# Designing a nanobody against a Bacillota acetyltransferase

An exposed tryptophan and a patch of methionine and leucine offer a binder something greasy to cover, but on this site they lie among aspartates, glutamates and lysines. The chemical problem is to bury the nonpolar surface while leaving those charges with water or a suitable partner. The site belongs to an acetyltransferase, a ribosomal protein N-acetylase from Bacillota, and the binder was a nanobody. Every structure and binding effect here was computed rather than measured.

Target sequence: MDGIKNMKIETSRLIIRPYMEDDLIDCFRLMQDKELFKYLDMDVMSFEEYKGLFNWLIDSYNKGFDEDFKYSFNITLKESGAHIGWCGVGVSNCLPHYKEIYYLIGRDHWGKGYAKEATVALLEYSFNTIGLNEIAALCKLENIASKKVIENMGLKYRYMVEGLPEELDFYNGEPFFSLTKDEYIKHSI

Starting nanobody: EVQLVESGGGLVQPGGSLRLSCAASGYISSDYPMGWYRQAPGKGREFVAAITWEGNTSYADSVKGRFTISRDNSKNTVYLQMNSLRAEDTAVYYCAAYNPAPVVKRYWGQGTQVTVSS

The predicted pose of the binder on its target:
């Protein structure tokens, strides 16, 4: 199975897969909860604006693993088929030499270990199938929940981001975490 | 540095047409979605249209059937063909590029004035 379009990651409780056209309404509804954006540089979108982003998310799967990709995937519960969030991996918005792993889980699904379950599975896929050599993550310093998810994936603190230009100032002051493939393999043994 | 340069605005009679262009340069990847917003006097900035690298489009309801967005990926340029213009289309039109996932951030051009009047 080559390329990302046919990707499917199954965990004990979750299915992680590319977005499909039929996901639009459920994905739009999730993104209407502005409390999810407390630590993110984004706002609630109208339906037509979100549809533009959604079209891009689907088009992004045409990028190969050796290109500057930014993939995002639907997370659903196996039991009910409910859309509970998204996760992804791709070129960092502020540090373009790195691929960043990221996620968002709907508020009704917090406190159940879903973020860890999804991101650990995606991390394994990113190293072993996509073939990345290093994976990064950033979060707001005060975002304790995200910091715990990052640490549970095994990513290691490296430094505090600073010196970014004004258009990227949102990211200044965020701790930078990463994990190399060698470090990942060492932990797996 | 991201730069978005709009052109093609002007004065036009009701029912007339205009074509806006926006050329992107800097670190904007040619595969980022691009689009148009507009701001009429005394109002907030509103979404008009967007287009992906693959040509998939999205339009605000107020412009569907009258406006057509397109792009030339080799020139990293997006176009807005505006037909059947009405007085309520009078606004400054802003080109936008989106830096999607994990965070959607919009980058803006300087704007180009479109005025529809007798």
């Amino acid at each position: 199975m080559d390329g990302i379009k046919n990707m499917k990651i199954e965990t004990s409780r979750l299915i992680i897969r590319p977005y499909m056209e039929d996901d639009l309404i459920d994905c739009f509804r999730l993104m209407q909860d502005k409390e999810l954006f407390k630590y993110l540089d984004m706002d609630v979108m109208s339906f037509e604006e979100y549809k533009g982003l959604f079209n891009w998310l689907i088009d992004s799967y045409n990028k190969g693993f050796d290109e500057d990709f930014k993939y995002s995937f639907n997370i659903t519960l196996k039991e009910s088929g409910a859309h509970i969030g998204w996760c992804g991996v791709g070129v960092s918005n502020c540090l373009p030499h790195y691929k960043e792993i990221y996620y968002l889980i709907g508020r009704d699904h917090w406190g159940k270990g879903y973020a860890k379950e999804a991101t650990v599975a995606l991390l394994e896929y990113s190293f072993n199938t996509i073939g990345l050599n290093e994976i990064a993550a950033l979060c707001k310093l005060e975002n304790i929940a995200s910091k715990k998810v990052i640490e549970n994936m095994g990513l290691k603190y490296r430094y505090m981001v600073e010196g970014l230009p004004e258009e990227l100032d949102f990211y200044n002051g965020e701790p930078f975490f990463s994990l190399t493939k060698d470090e990942y393999i060492k932990h797996s043994i | 540095e991201v730069q978005l340069v709009e052109s093609g605005g002007g004065l036009v009679q009701p029912g007339g047409s205009l074509r806006l262009s926006c050329a992107a340069s800097g670190y904007i990847s040619s595969d980022y979605p691009m689009g148009w917003y507009r701001q009429a006097p005394g109002k907030g900035r509103e979404f008009v249209a967007a287009i992906t690298w693959e040509g998939n489009t999205s339009y605000a309801d107020s412009v569907k059937g009258r406006f057509t967005i397109s792009r030339d990926n080799s020139k990293n340029t997006v176009y807005l063909q505006m037909n059947s213009l009405r007085a309520e289309d009078t606004a400054v039109y802003y080109c936008a590029a989106y830096n999607p996932a994990p965070v959607v951030k919009r980058y803006w051009g300087q704007g180009t004035q479109v005025t529809v009047s007798s």

Numbering is sequential along each chain, without an antibody scheme. In the starting model, the nanobody's CDR1 and CDR2 loops met the target helix bearing W56 and D59, its framework lay against target E48 and E49, and CDR3 reached target D41, M42 and K70. Each mutant was made from the best design so far and compared with it.

## E54G

Binder E54, in CDR2, rested against target D59 and hydrogen-bonded to target N62. With glycine there, the mutant was predicted to bind more weakly and was dropped. No reliable pose emerged, but losing the side chain and loosening the loop are plausible causes.

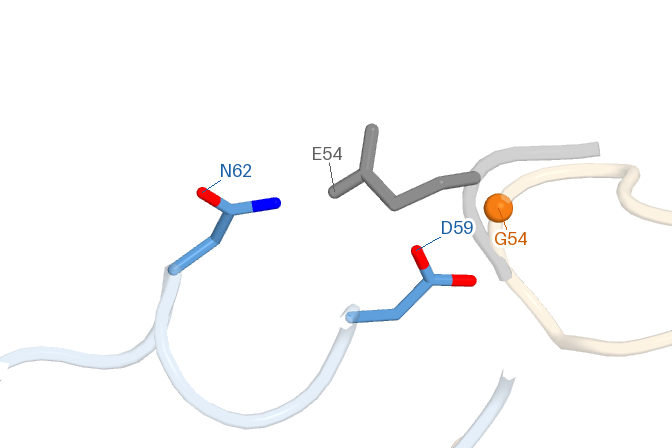
E54G beside target D59 and N62, with the old side chain in gray, the new in orange and target residues in blue. In every panel, a dashed line is a polar contact in that particular model; the text counts only contacts that most of the models share.

## S58N and V104I

In CDR2, S58 hydrogen-bonded to the backbone of target E48, while V104 in CDR3 touched target M42, M45 and L53. Replacing them with asparagine and isoleucine gave far tighter predicted binding, and both were carried forward.

Binder N58 kept the hydrogen bond and also reached target K51, and I104 sat against target M42 and L53. Binder K64 lost its salt bridge to target E48. The larger side chains may have filled the interface better, though neither can be credited alone.

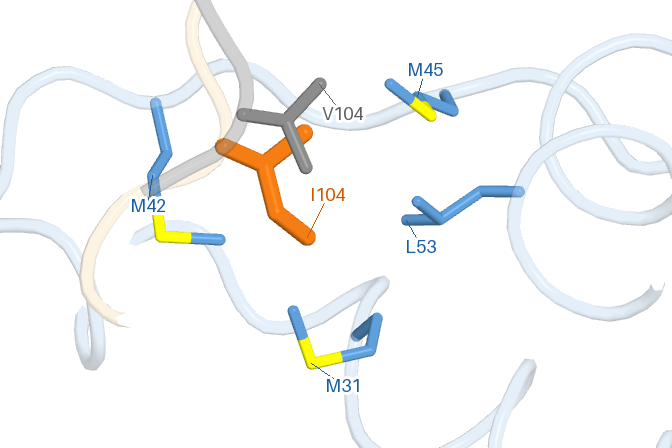
V104I with target M31, M42, M45 and L53.

## Y107K

Lysine replaced Y107, a CDR3 residue that only grazed target E167 and L168. Predicted binding became far weaker, so tyrosine stayed. The lysine merely brushed target E167, and contacts elsewhere disappeared, including a backbone hydrogen bond from binder P100 to target K70. Perhaps the ring had supported the loop's shape.

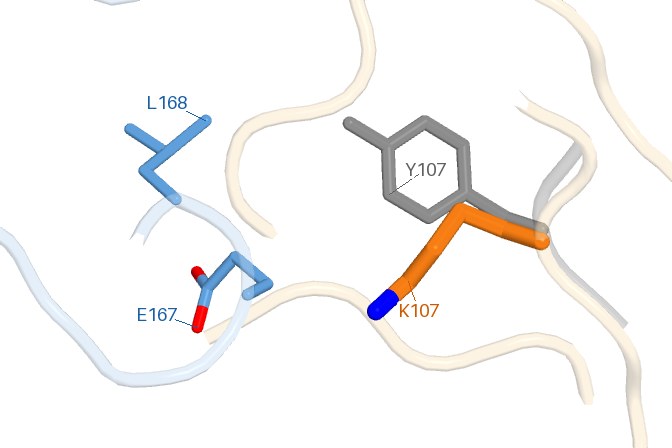
Y107K with target E167 and L168.

## N58D and I104V

Binder N58, which contacted target E48 and K51, became aspartate, while I104, against target M42 and L53, returned to valine. This mutant was predicted to bind far more weakly and was set aside. Its placement was uncertain. A new negative charge near target E48 is a reasonable suspect, but the replacements were not tested separately.

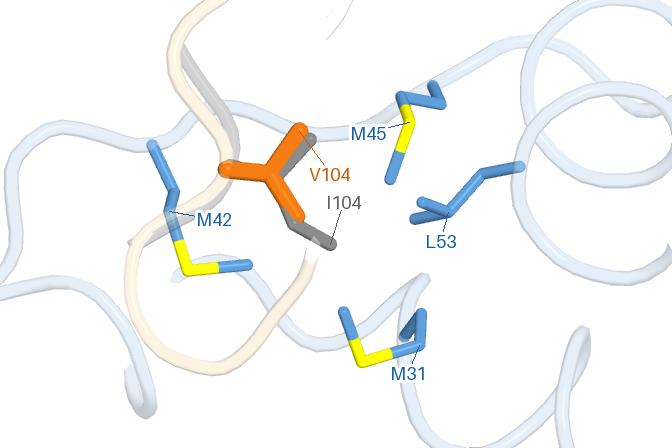
I104V with target M31, M42, M45 and L53.

## Y32F and P33L

Two CDR1 neighbors changed: Y32, which lightly touched target W56, K70 and N93, became phenylalanine, and P33, which lay on target W56, became leucine. Predicted binding was about the same, and the pair was not adopted.

The leucine covered target G52 as well as W56, while the phenylalanine only skimmed W56. Contacts with target N93, Y102 and L168 were lost elsewhere, so gains and losses may have canceled.

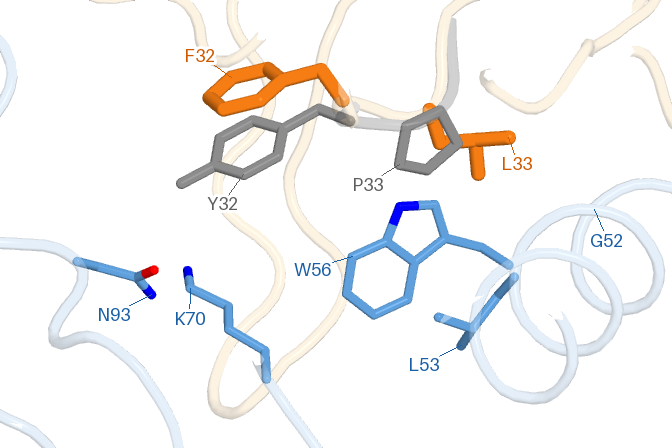
P33L and Y32F with target G52, L53, W56, K70 and N93.

## D31Y and P102S

In CDR1, D31 formed a salt bridge with target K63 and a backbone hydrogen bond to target W56. In CDR3, P102 leaned on target Y102. Tyrosine and serine in their places made predicted binding far weaker, and neither was kept. There was no trustworthy pose to inspect, though losing a charge pair and a loop-stiffening proline could both have hurt.

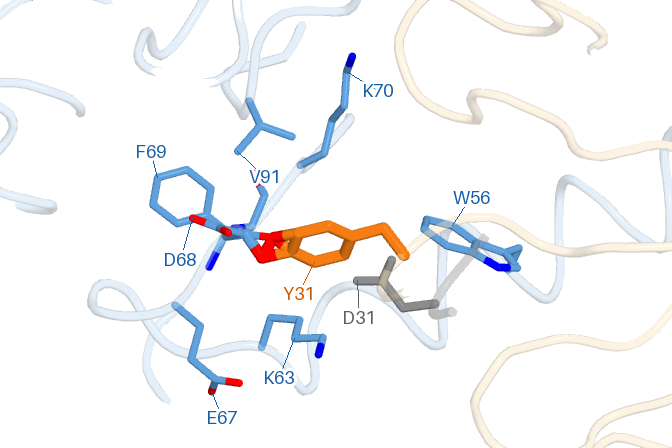
D31Y with target W56, K63, D68, K70 and nearby residues.

## P33L

Leucine again replaced binder P33 against target W56, this time alone. The mutant was predicted to bind more tightly and became the best design so far.

Binder L33 spanned target G52 and W56. Glycine leaves room on a helix surface, which leucine probably filled while staying against the tryptophan. The comparison also suggests that Y32F had offset this benefit earlier.

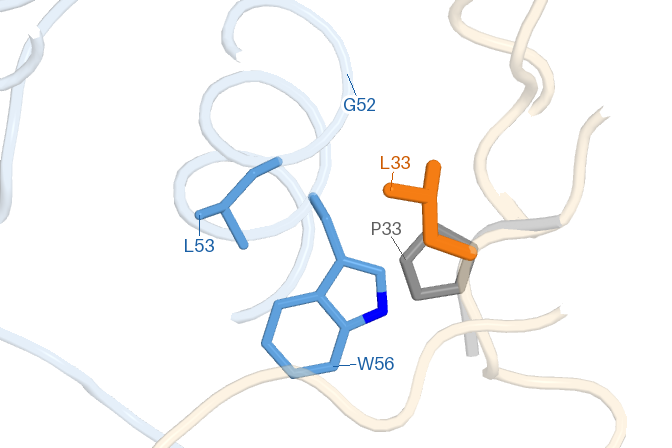
P33L with target G52, L53 and W56.

## L33I and N56K

Binder L33, covering target G52 and W56, became isoleucine. N56 in CDR2, which touched target N55 and hydrogen-bonded to target D59, became lysine. The pair was rejected, with far weaker predicted binding.

The lysine formed a salt bridge with target D59, but the isoleucine no longer reached target G52, and binder T52 lost its packing against D59. Isoleucine's different branching, crowding by lysine, or both may have outweighed the new charge pair.

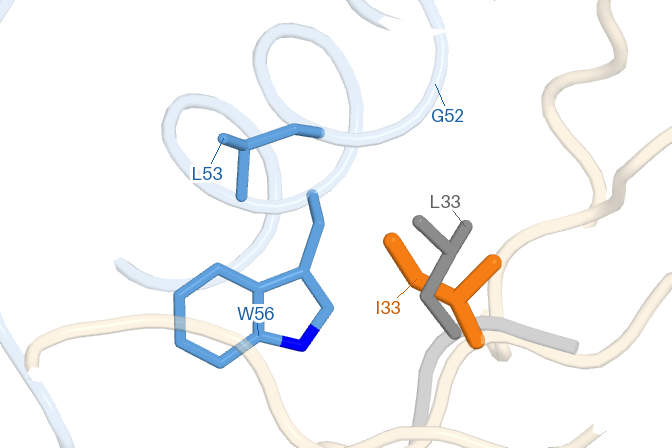
L33I with target G52, L53 and W56.

## E54M

Methionine took the place of binder E54, which still lay against target D59 and hydrogen-bonded to target N62. Predicted binding tightened, and the replacement was carried forward.

Binder M54 nestled against both target residues. Methionine has roughly glutamate's reach without its charge, so it likely preserved packing while avoiding repulsion from D59. Glycine had also removed the charge, but left nothing to pack.

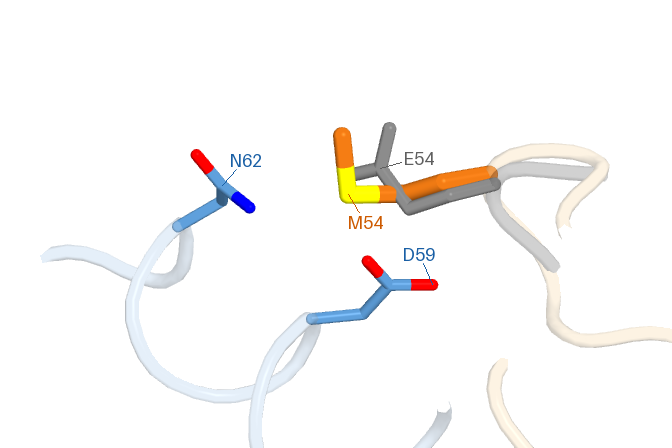
E54M with target D59 and N62.

## Y98N and I104M

Within CDR3, asparagine replaced Y98, which touched target M45, and methionine replaced I104, which touched target M42 and L53. The prediction hardly moved, so the best design so far stood.

The asparagine made no lasting contact, but the methionine met target M45 and L53, possibly compensating. Binder W53 also lost its packing on the target helix, and the contacts do not explain why that cost so little.

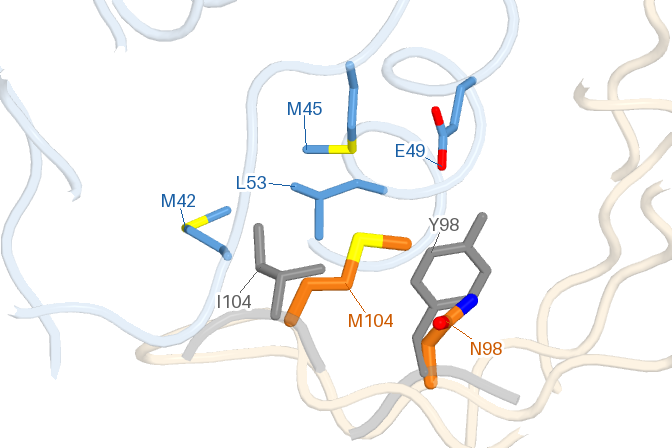
I104M and Y98N with target M42, M45, E49 and L53.

## T52N

T52 in CDR2 fitted against target N55, W56 and D59 and hydrogen-bonded to D59. The asparagine mutant was predicted to bind more weakly and was discarded. It kept the hydrogen bond but lost the packing, and binder L33 slipped off target G52. Threonine's compact, branched shape apparently mattered.

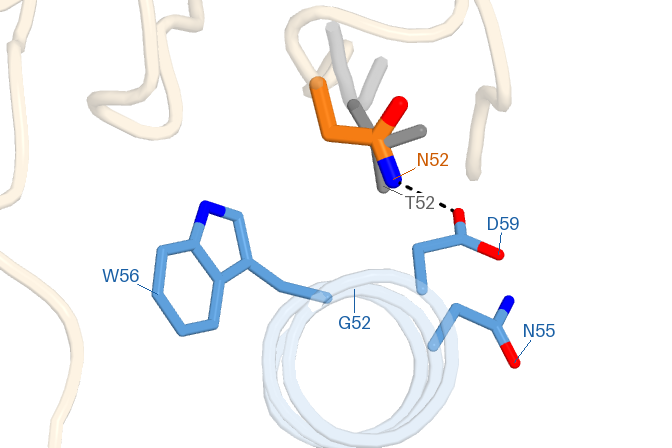
T52N with target G52, N55, W56 and D59.

## A50S

Serine replaced A50, a CDR2 residue with no consistent target contact. Predicted binding was essentially unchanged, and alanine remained. The serine just brushed target G52, so its hydroxyl probably found little to do.

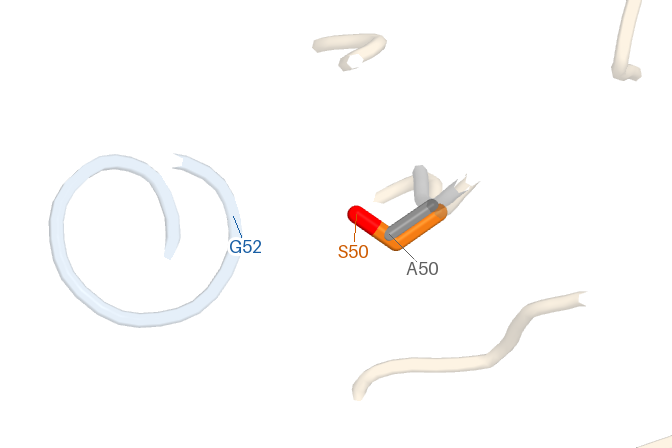
A50S with target G52.

## Y27V and I104T

Y27 in CDR1, which skimmed target E167, became valine, and binder I104, against target M42 and L53, became threonine. This mutant was predicted to bind about as well and was not taken forward.

The valine still grazed target E167, while the threonine made only glancing contact with target D41 and M42. The contacts leave it unclear why the lost nonpolar packing was tolerated.

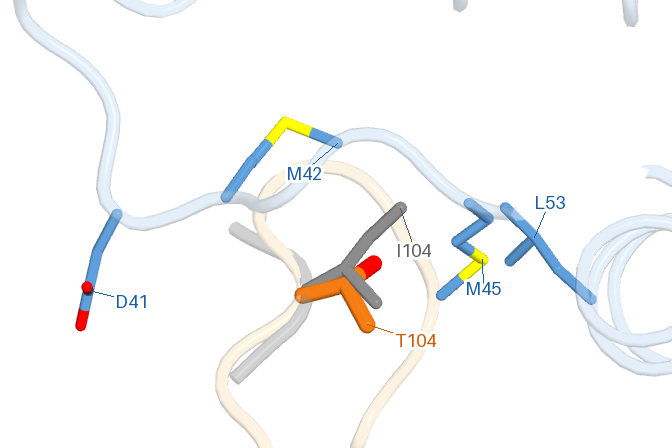
I104T with target D41, M42, M45 and L53.

## L33K and K105R

Lysine replaced binder L33 over target G52 and W56, and arginine replaced K105 in CDR3, the salt-bridge partner of target D41. Predicted binding fell sharply, and both were dropped. No dependable pose was found. Burying a charge in leucine's nonpolar spot could be costly, although the arginine may have contributed.

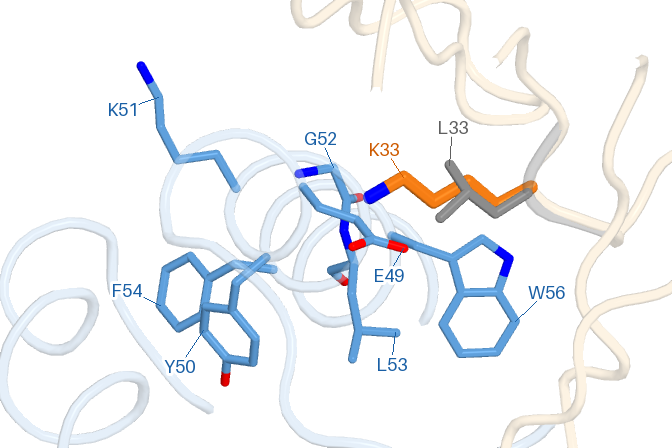
L33K laid onto the earlier design's pose, with target G52, L53, W56 and their neighbors.

## T52S

Binder T52, in contact with target N55, W56 and D59, was trimmed to serine. The mutant was predicted to bind more weakly, so threonine was retained. As with asparagine, the hydrogen bond to target D59 survived and the packing did not, pointing to a role for threonine's methyl group.

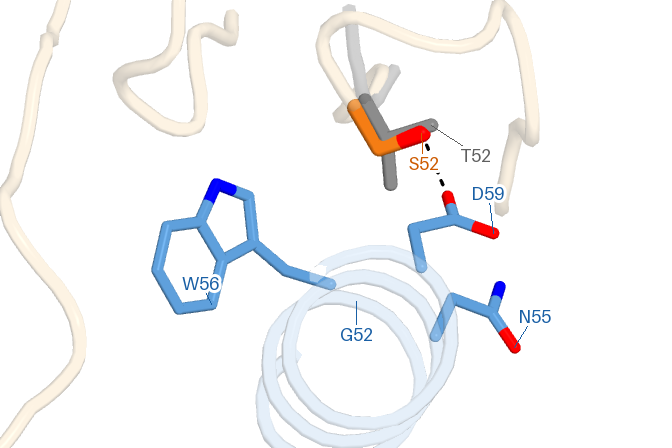
T52S with target G52, N55, W56 and D59.

## A101Y

A101 in CDR3, whose backbone hydrogen-bonded to target K70, became tyrosine. Predicted binding stayed level, and the replacement was not kept.

The tyrosine preserved that bond, added one to target Y50 and settled against target L53, L57 and W86. These contacts alone would suggest a gain, but accommodating the large ring may have carried an offsetting cost.

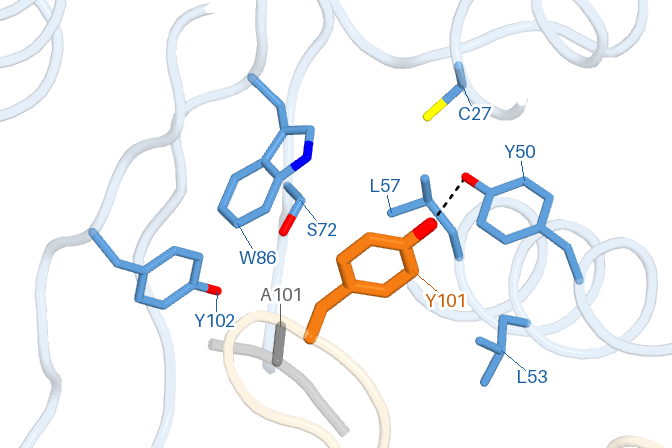
A101Y with target Y50, L53, L57, W86 and nearby residues.

## What this target wants from a binder

The best design overall carried P33L, E54M, S58N and V104I. It had a confidently modeled interface and was predicted to bind far more tightly than the starting nanobody.

Final sequence: EVQLVESGGGLVQPGGSLRLSCAASGYISSDYLMGWYRQAPGKGREFVAAITWMGNTNYADSVKGRFTISRDNSKNTVYLQMNSLRAEDTAVYYCAAYNPAPVIKRYWGQGTQVTVSS

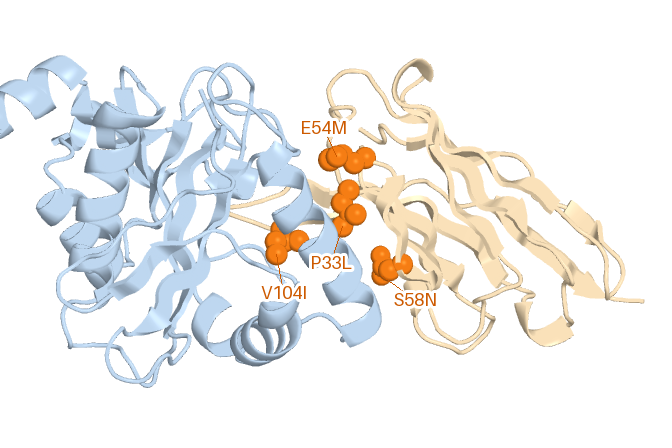
The final complex, with the target in pale blue, the binder in pale orange and side chains that differ from the start as orange spheres.

The predictions favor close-fitting, uncharged side chains along the target helix: leucine at binder position 33 over target G52 and W56, threonine at 52 for packing plus a hydrogen bond to target D59, and methionine at 54 beside target D59 and N62. Binder N58 and I104 were favored together, although position 104 tolerated other residues in paired mutants. Around this core, the model retained salt bridges from binder D31 to target K63, binder K105 to target D41, and binder R106 to target D43 and E49.

The predictions argue against glycine at binder position 54, serine or asparagine at 52, and lysine in place of Y107. Less certainly, because the evidence came from pairs, they discourage a charge at 33, an acid at 58, and giving up binder D31 or P102. An added salt bridge or a larger contact surface was not always enough to tighten predicted binding.